The target is an Imm63 family immunity protein from an unclassified Fictibacillus.

Target sequence: MDKESLESIKKVVDHYAKLINVHTYHLTYGFSKDFAIPHIEVDETGYHYAIVERGVELKRLTTTDLNELLFAIFDGITYETALKYEVENRVENQDSRIISFKKQEELLGVINEKWRMKQELYHKEILKRSPYKRRTGNEGIS

Starting nanobody binder, numbered sequentially: EVQLVESGGGVVQPGGSLRLSCVASRINFAYLSYAWYRQTPGNQRDWLATILRYGDTAYADSVKGRFTVSRDNAKNTVYLQMNSLRPEDTALYYCRDRYYGYWGQGTLVTVSS

Structure prediction before any mutation:
């Protein structure tokens, strides 16, 4: 009974999207558009962030924590925005993730610094397994 | 571990067409963005095309209008449709996920008369 409504969630999302100057065309509330577009549901078990493709559910996050829901939403929005930014600002012969990871972290940080820190740590873990490809040099620590 | 497997390469005459496929495993495919690159001996890998999570695309000038990238999330597959092929398109073609940074092994395209 004390969960936020879809209308309240939409207002918060729209406010955050305005802070980072992005559109939320790829997010719906209470219904699926299919085509791997995420949507939000609220029911007695909590908040749900779901992705459906051709009638098949590819992902479902369920949480009772509004902050976790909002992070999932903006992780997706800022990721897509950062990828578009990288394409428009490409540096030849450079791993695209140098630009896209930094941009996503910056966008998240405009909204919530804890989100920036969380994503930055996650990106560092990815880079441990798959370092940037650009001239890696021979100075790596063995 | 992420695996990407390219296929569909082969020998084709100038002006011909080929469709390359890249199958991704062990990844939430629908979540990610992918790009195609190509490489000739002695040169760096050249970016060709990117497809974003929701289907938006971008192309290098050298292939714009001739190549089309697409994706089928149900099949975990990214495609590169290559039309009006030229001898200078001869190369080893790679796909790459743009988040984890892994490469496939490549598929060879040869354009010759």
């Amino acid at each position: 009974m004390d969960k936020e409504s879809l209308e309240s969630i939409k207002k918060v999302v729209d406010h955050y999207a305005k802070l980072i100057n992005v559109h939320t065309y790829h997010l719906t509330y209470g219904f699926s558009k299919d085509f791997a577009i995420p949507h939000i549901e609220v029911d007695e078990t909590g908040y749900h962030y779901a992705i459906v493709e051709r009638g098949v559910e590819l992902k479902r996050l369920t949480t009772t924590d509004l902050n976790e829901l909002l992070f999932a939403i903006f992780d997706g929005i800022t990721y897509e925005t950062a990828l578009k930014y990288e394409v428009e600002n490409r540096v030849e012969n450079q791993d695209s993730r140098i630009i896209s990871f930094k941009k996503q972290e910056e966008l998240l940080g405009v909204i919530n610094e804890k989100w920036r820190m969380k994503q930055e740590l996650y990106h560092k873990e990815i880079l441990k397994r798959s370092p940037y490809k650009r001239r890696t040099g021979n100075e790596g620590i063995s | 571990e992420v695996q990407l497997v390219e296929s569909g390469g082969g020998v084709v005459q100038p002006g011909g067409s080929l469709r390359l496929s890249c199958v991704a495993s062990r990844i939430n495919f629908a979540y990610l963005s992918y790009a195609w690159y190509r490489q000739t001996p002695g040169n760096q890998r050249d970016w060709l095309a990117t497809i974003l999570r929701y289907g938006d695309t971008a192309y290098a000038d050298s292939v714009k209008g001739r190549f089309t990238v697409s994706r089928d999330n149900a099949k975990n597959t990214v495609y590169l449709q290559m039309n009006s092929l030229r001898p200078e398109d001869t190369a080893l073609y790679y796909c790459r996920d743009r988040y984890y940074g892994y490469w496939g092994q490549g598929t060879l395209v040869t354009v010759s008369s």

Every structure and binding outcome here is predicted by computation rather than measured.

Q: Round 1 mutates tyrosine 100 to isoleucine and glycine 101 to aspartate in the binder's CDR3, where neither steadily touches the target. Does the variant bind more tightly than the starting baseline?

A: No, it is predicted to bind far less tightly. It finds no reliable position on the target, so contacts cannot explain the loss. The baseline stays.

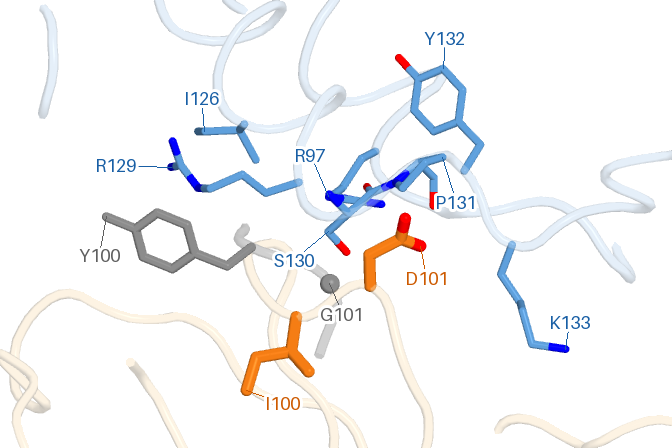
Ile100 and Asp101 overlaid on the baseline pose near target Arg97, Ile126 and Ser130, with old side chains gray, new ones orange and target residues blue. Dashes in these pictures mark polar contacts in a single prediction; the text goes by what most predictions agree on, which may be fewer bonds.

Q: Round 2 changes asparagine 28 to aspartate in CDR1 and arginine 98 to leucine in CDR3. Neither original residue has a steady target contact. Is this bad news for binding?

A: No, good news: predicted binding rises sharply, and both mutations enter the baseline. Asp28 makes no steady contact, while Leu98 grazes target Tyr79, Leu83, Ser96 and Arg97. The binder shifts, setting its Tyr31 against target Ile51 and its Ala74 against target Arg54, and its Gly101 backbone hydrogen-bonds to target Ser130. Removing a positive charge near target Arg97 may permit this fit, though neither mutation is tested alone.

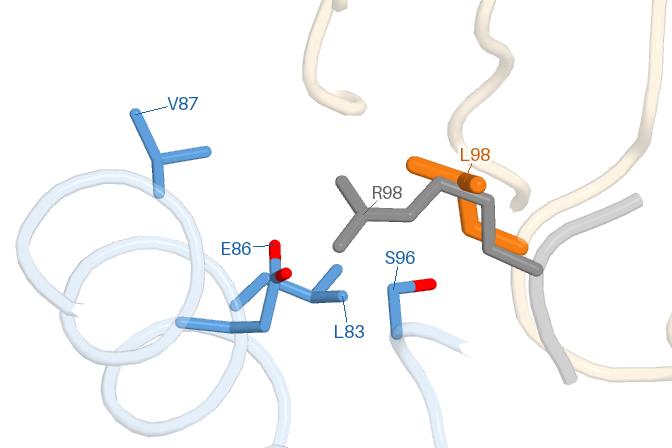
Arginine 98 to leucine, with target Leu83, Glu86, Val87 and Ser96.

Q: Round 3 takes threonine 50 to phenylalanine in CDR2 and leucine 98 to serine. Thr50 rests on target Val87, and Leu98 brushes the patch around target Leu83. Before I order this pair, does it hurt binding?

A: Yes, predicted binding suffers badly, and the pair is dropped. Phe50 still meets target Val87, and Ser98 sits against target Leu83. New contacts form elsewhere, but binder Ala74 and Gly101 lose theirs, suggesting that the altered side-chain sizes reseat the binder unfavorably.

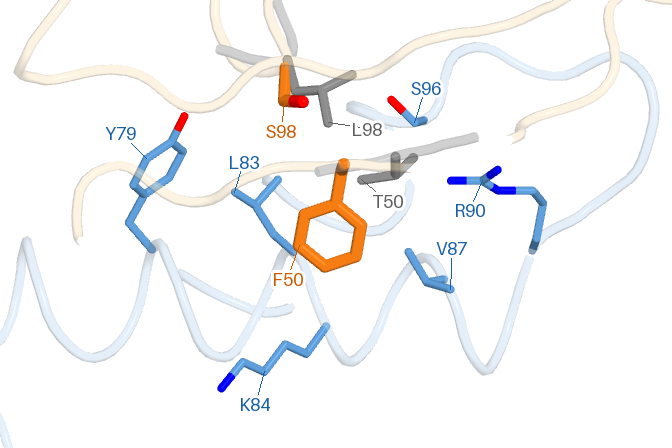
Threonine 50 to phenylalanine and leucine 98 to serine, with target Leu83, Val87 and Ser96.

Q: Round 4 turns tyrosine 31 to asparagine and tyrosine 54 to arginine. Tyr31 in CDR1 lies on target Ile51. Tyr54 in CDR2 contacts target His26, Ile37 and Glu80 and hydrogen-bonds to the target's Ala36 backbone. May I ask whether this reduces the binder's hold?

A: Yes, the modelled hold is greatly reduced, so both tyrosines stay. Asn31 only skims the target. Arg54 keeps just target His26 from the old contacts and comes close to the positive target Lys84. Lost packing and charge repulsion probably both contribute.

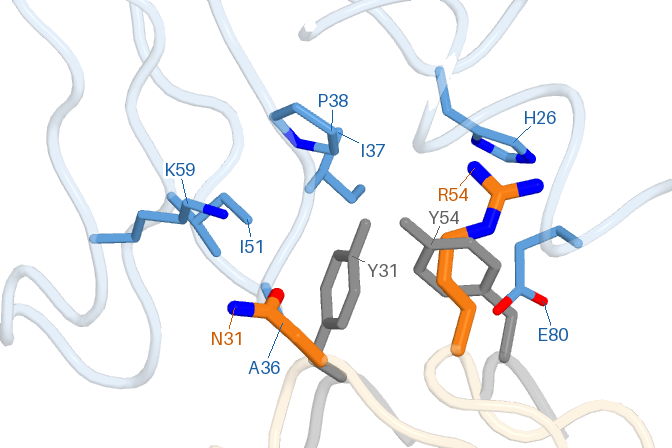
Tyrosine 31 to asparagine and tyrosine 54 to arginine, with target His26, Ala36, Ile37 and Ile51.

Q: Round 5 changes tyrosine 54 to valine and arginine 96 to tyrosine. Tyr54 spans target His26, Ala36, Ile37 and Glu80, while Arg96 in CDR3 forms a salt bridge with target Asp95, close to target Arg97. If the baseline acquires both, which way does binding move?

A: Downward, the prediction says, and neither is kept. Val54 reaches only target His26. Tyr96 hydrogen-bonds to target Asp95 and Arg97 but cannot form a salt bridge. Any relief from separating two arginines seems too small to offset the losses.

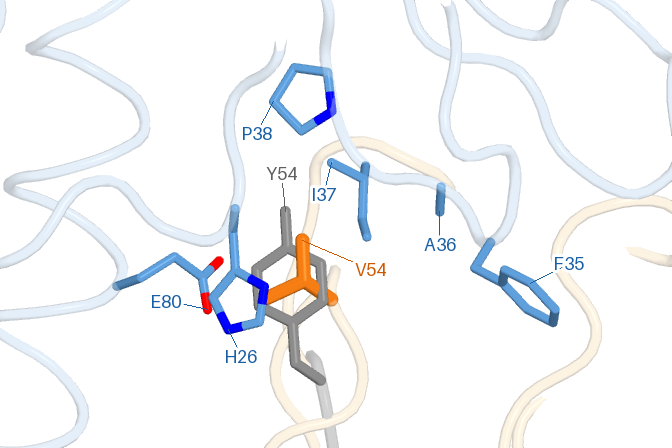
Tyrosine 54 to valine, with target His26, Ala36, Ile37 and Glu80.

Q: Round 6 mutates arginine 53 to asparagine and tyrosine 100 to phenylalanine. Arg53 in CDR2 lightly touches target Ala36 and Pro38. Tyr100 now lies on target Ile126, with its backbone hydrogen-bonded to target Arg97 and Ser130. Does this variant bind more tightly than the baseline?

A: No, far less tightly by prediction, so it is set aside. Phe100 preserves the tyrosine's contacts, and Asn53 grazes target Glu80. Binder Tyr54 loses target Ile37, while binder Asp72 pairs with target Arg54 but nears the negative target Glu53. These modest changes do not readily explain so large a drop.

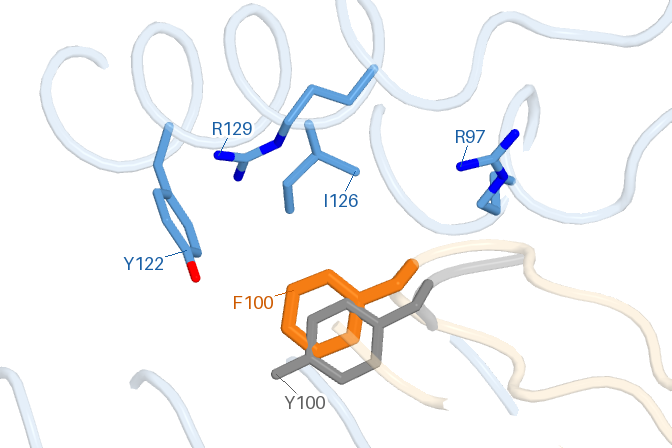
Tyrosine 100 to phenylalanine, with target Arg97, Tyr122, Ile126 and Arg129.

Q: Round 7 takes tyrosine 99 to phenylalanine and tyrosine 100 to arginine. Tyr99 nestles among target Tyr79, Phe101, Tyr122, His123 and Ile126, its backbone bonded to target Arg97, and Tyr100 also covers target Ile126. Frankly, is this bad news?

A: Yes, computed binding suffers, and the baseline stands. Phe99 loses target His123, and its backbone hydrogen bond moves to target Tyr79. Arg100 retains the backbone bonds to target Arg97 and Ser130 but leaves Ile126. Thinner aromatic packing against these target helices is a plausible cause.

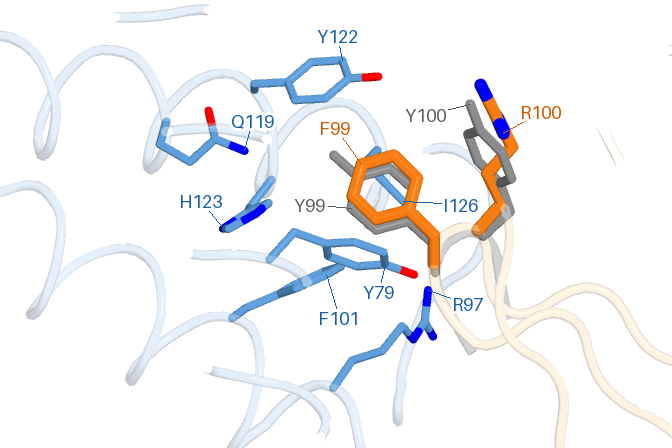
Tyrosine 99 to phenylalanine and tyrosine 100 to arginine, with target Tyr79, Phe101, His123 and Ile126.

Q: Round 8 changes leucine 32 to threonine and leucine 98 to lysine. Leu32 in CDR1 has no steady target partner, and Leu98 skims target Tyr79, Leu83, Ser96 and Arg97. Before these go on the order sheet, do they hurt?

A: Yes, predicted binding falls, so both leucines remain. Thr32 brushes target Tyr79. Lys98 hydrogen-bonds to target Ser96 but brings a positive charge near target Arg90, and binder Gln44 and Ala74 lose their packing. Repulsion may outweigh the new bond, although the change at 32 could also matter.

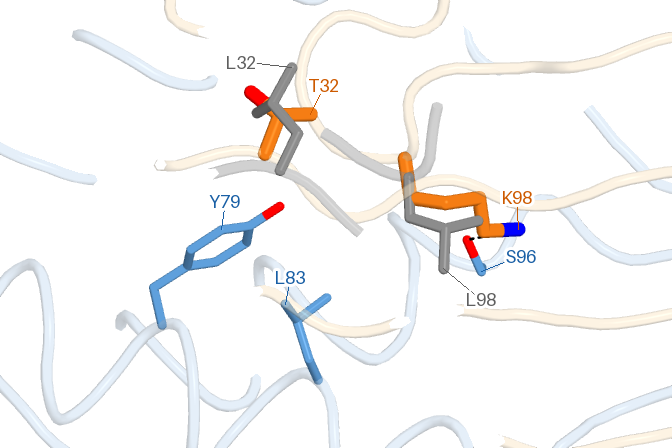
Leucine 32 to threonine and leucine 98 to lysine, with target Tyr79, Leu83 and Ser96.

Q: Round 9 turns arginine 53 to phenylalanine and alanine 58 to valine, both in CDR2. Arg53 just reaches target Ala36 and Pro38, and Ala58 rests on target Val87. If you don't mind my asking, does the hold weaken?

A: Yes, the expected hold is reduced, and neither mutation carries forward. Phe53 lies against target Pro38 and Ile51, and Val58 stays on target Val87. Binder Ala74 and Gly101 lose their contacts, so extra hydrophobic packing here may come at the expense of fit elsewhere.

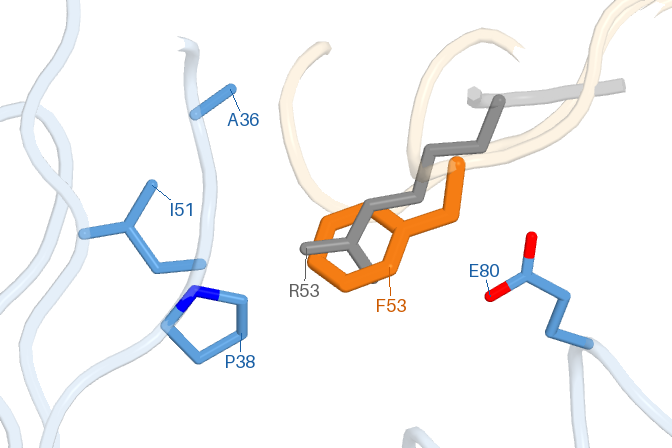
Arginine 53 to phenylalanine, with target Ala36, Pro38, Ile51 and Glu80.

Q: Round 10 mutates arginine 96 to lysine and glycine 101 to serine. Arg96 pairs with target Asp95, and the Gly101 backbone bonds to target Ser130. Supposing the baseline takes both, where does binding go?

A: Downward in the model, so the baseline is unchanged. Lys96 merely grazes target Ser96, and Ser101 leans on target Arg97. The salt bridge and the backbone bond are both gone, suggesting that these positions depend on geometry that even similar residues fail to reproduce.

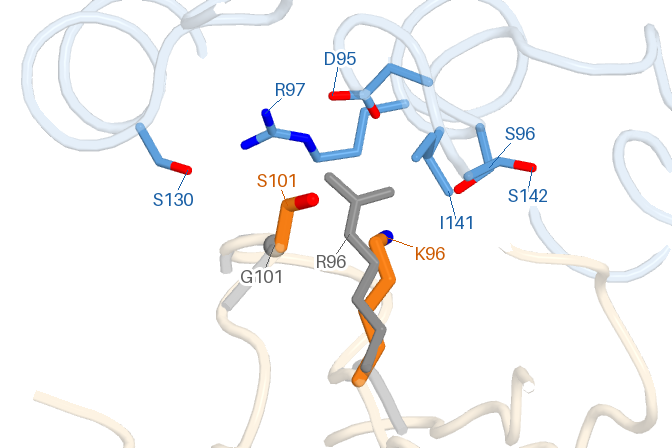
Arginine 96 to lysine and glycine 101 to serine, with target Asp95, Ser96, Arg97 and Ser130.

Q: Round 11 takes leucine 98 to phenylalanine and tyrosine 100 to tryptophan. Leu98 sits loosely by target Leu83 and Ser96, while Tyr100 covers target Ile126. Does the variant bind more tightly?

A: No, it is predicted to bind much less tightly and is discarded. Phe98 presses on target Leu83 and Ser96, and Trp100 adds target Arg129 to the tyrosine's contacts. However, binder Tyr54 loses target Ile37, and binder Ala74 and Gly101 lose their partners. The larger rings may push the rest of the interface out of alignment.

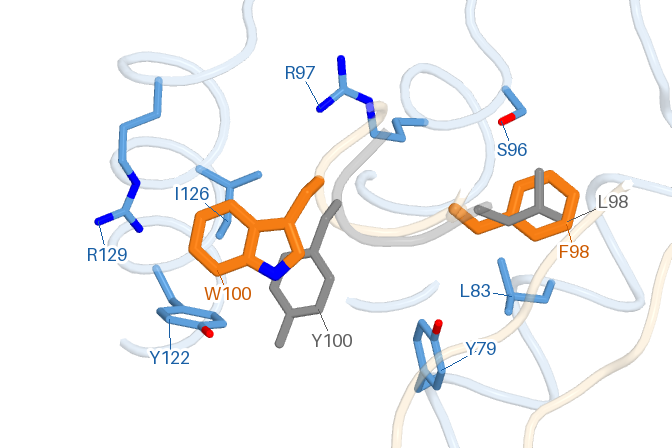
Leucine 98 to phenylalanine and tyrosine 100 to tryptophan, with target Leu83, Ser96, Ile126 and Arg129.

Q: Round 12 changes isoleucine 27 to lysine in CDR1 and tyrosine 102 to serine in CDR3. Ile27 brushes target Leu58, and Tyr102 skims target Arg129 and Ser130. Honestly, is that bad news?

A: No, it is neutral news: predicted binding is about the same, and the baseline stays. Lys27 still brushes target Leu58, while Ser102 has no steady contact. Both positions seem peripheral to the interface.

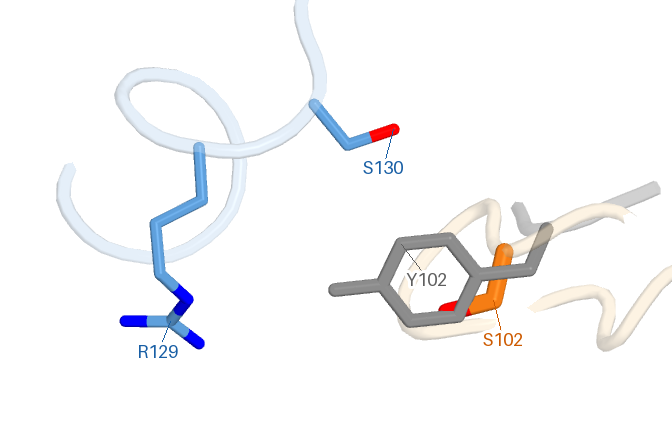
Tyrosine 102 to serine, with target Arg129 and Ser130.

Q: Round 13 turns tyrosine 31 to leucine and serine 33 to alanine in CDR1. Tyr31 rests on target Ile51, and Ser33 only just meets target Leu83. Before I order them, do they hurt binding?

A: No, they are predicted to help, and both join the baseline. Leu31 keeps the contact with target Ile51, and Ala33 now sits against target Leu83. Both partners are aliphatic, so compact nonpolar side chains plausibly suit them better than hydroxyl-bearing ones. The gain belongs to the pair.

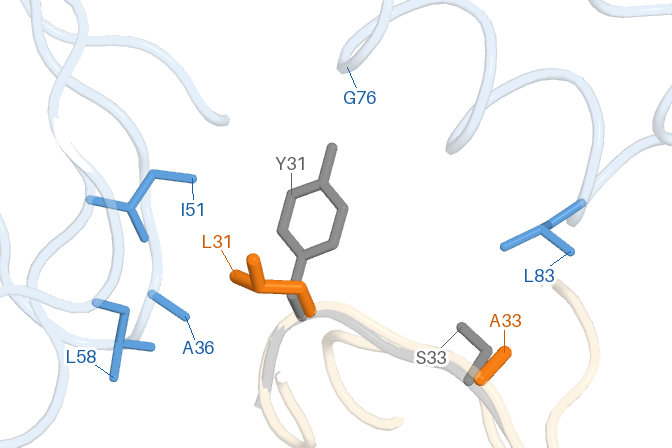
Tyrosine 31 to leucine and serine 33 to alanine, with target Ile51 and Leu83.

Q: Round 14 mutates leucine 52 to aspartate and arginine 53 to aspartate in CDR2. Leu52 lies against target Leu83 and Lys84, and Arg53 now hydrogen-bonds to the target's Ala36 backbone. Might I ask whether this loosens the hold?

A: Yes, the predicted hold is far weaker, and both are rejected. No dependable pose emerges, so the new contacts are unknown. Placing adjacent negative charges where a leucine meets nonpolar surface is probably costly, as is losing the arginine's hydrogen-bond donors.

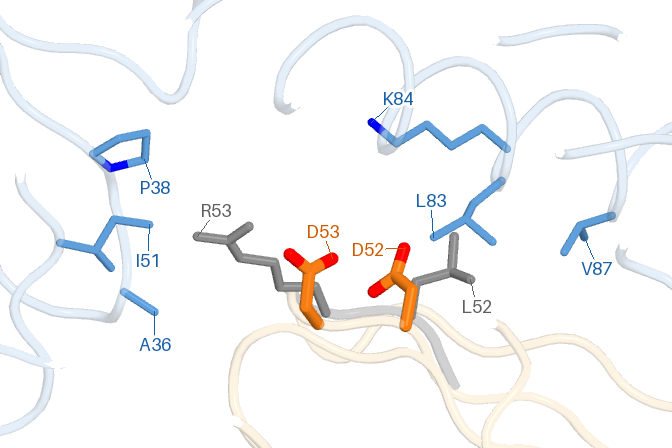
Asp52 and Asp53 overlaid on the baseline pose, with target Ala36, Pro38, Leu83 and Lys84.

Q: Round 15 changes arginine 53 to tyrosine and tyrosine 54 to leucine. Both originals bond to the target's Ala36 backbone, and Tyr54 also contacts target His26, Ile37 and Glu80. If the baseline acquires these, which way does binding move?

A: Downward, by prediction, so neither is adopted. Tyr53 hydrogen-bonds to the target's Gly76 backbone and rests on target Tyr79 and Glu80. Leu54 keeps target Ile37 and Glu80 but loses His26. The new contacts apparently do not make up for both lost bonds to target Ala36.

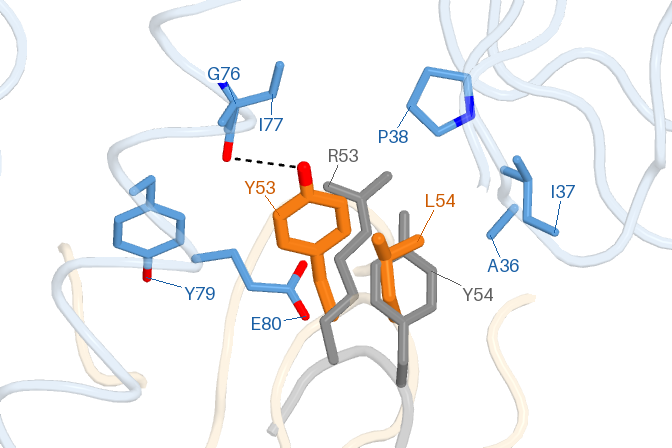
Arginine 53 to tyrosine and tyrosine 54 to leucine, with target Ala36, Ile37, Gly76, Tyr79 and Glu80.

Q: Which design is best overall?

A: The round 13 design, which carries Asp28, Leu31, Ala33 and Leu98. Its interface is confidently modelled, and it is predicted to bind far better than the start.

Final sequence: EVQLVESGGGVVQPGGSLRLSCVASRIDFALLAYAWYRQTPGNQRDWLATILRYGDTAYADSVKGRFTVSRDNAKNTVYLQMNSLRPEDTALYYCRDLYYGYWGQGTLVTVSS

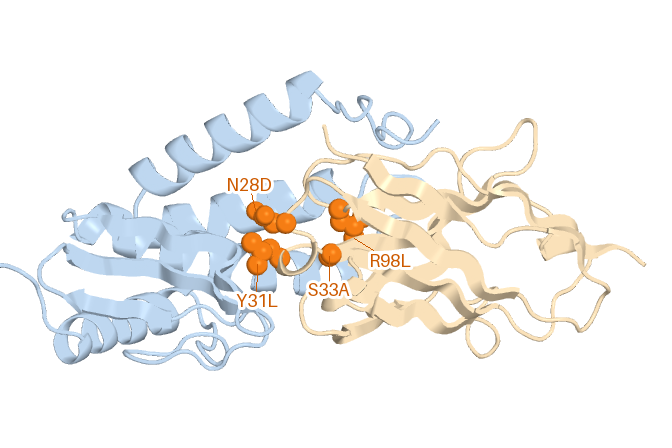
The final complex, with the target pale blue, the binder pale orange and the side chains that differ from the start as orange spheres.

Q: What does this target want from a binder?

A: In CDR3, the predictions favor Tyr99 and Tyr100 against the helical surface around target Ile126, Arg96 paired with target Asp95, and Gly101 for its backbone bond to target Ser130. In CDR2, they favor Arg53 and Tyr54 bonding to the target's Ala36 backbone, with Leu52 on target Leu83. Modest nonpolar side chains fare best at binder positions 31, 33 and 98.

Because the mutations come in pairs, advice on single positions is inferred. The predictions argue against positive charge at binder positions 54 and 98, paired acids at 52 and 53, replacing Tyr54, and bulkier rings that gain local contacts while giving up established ones.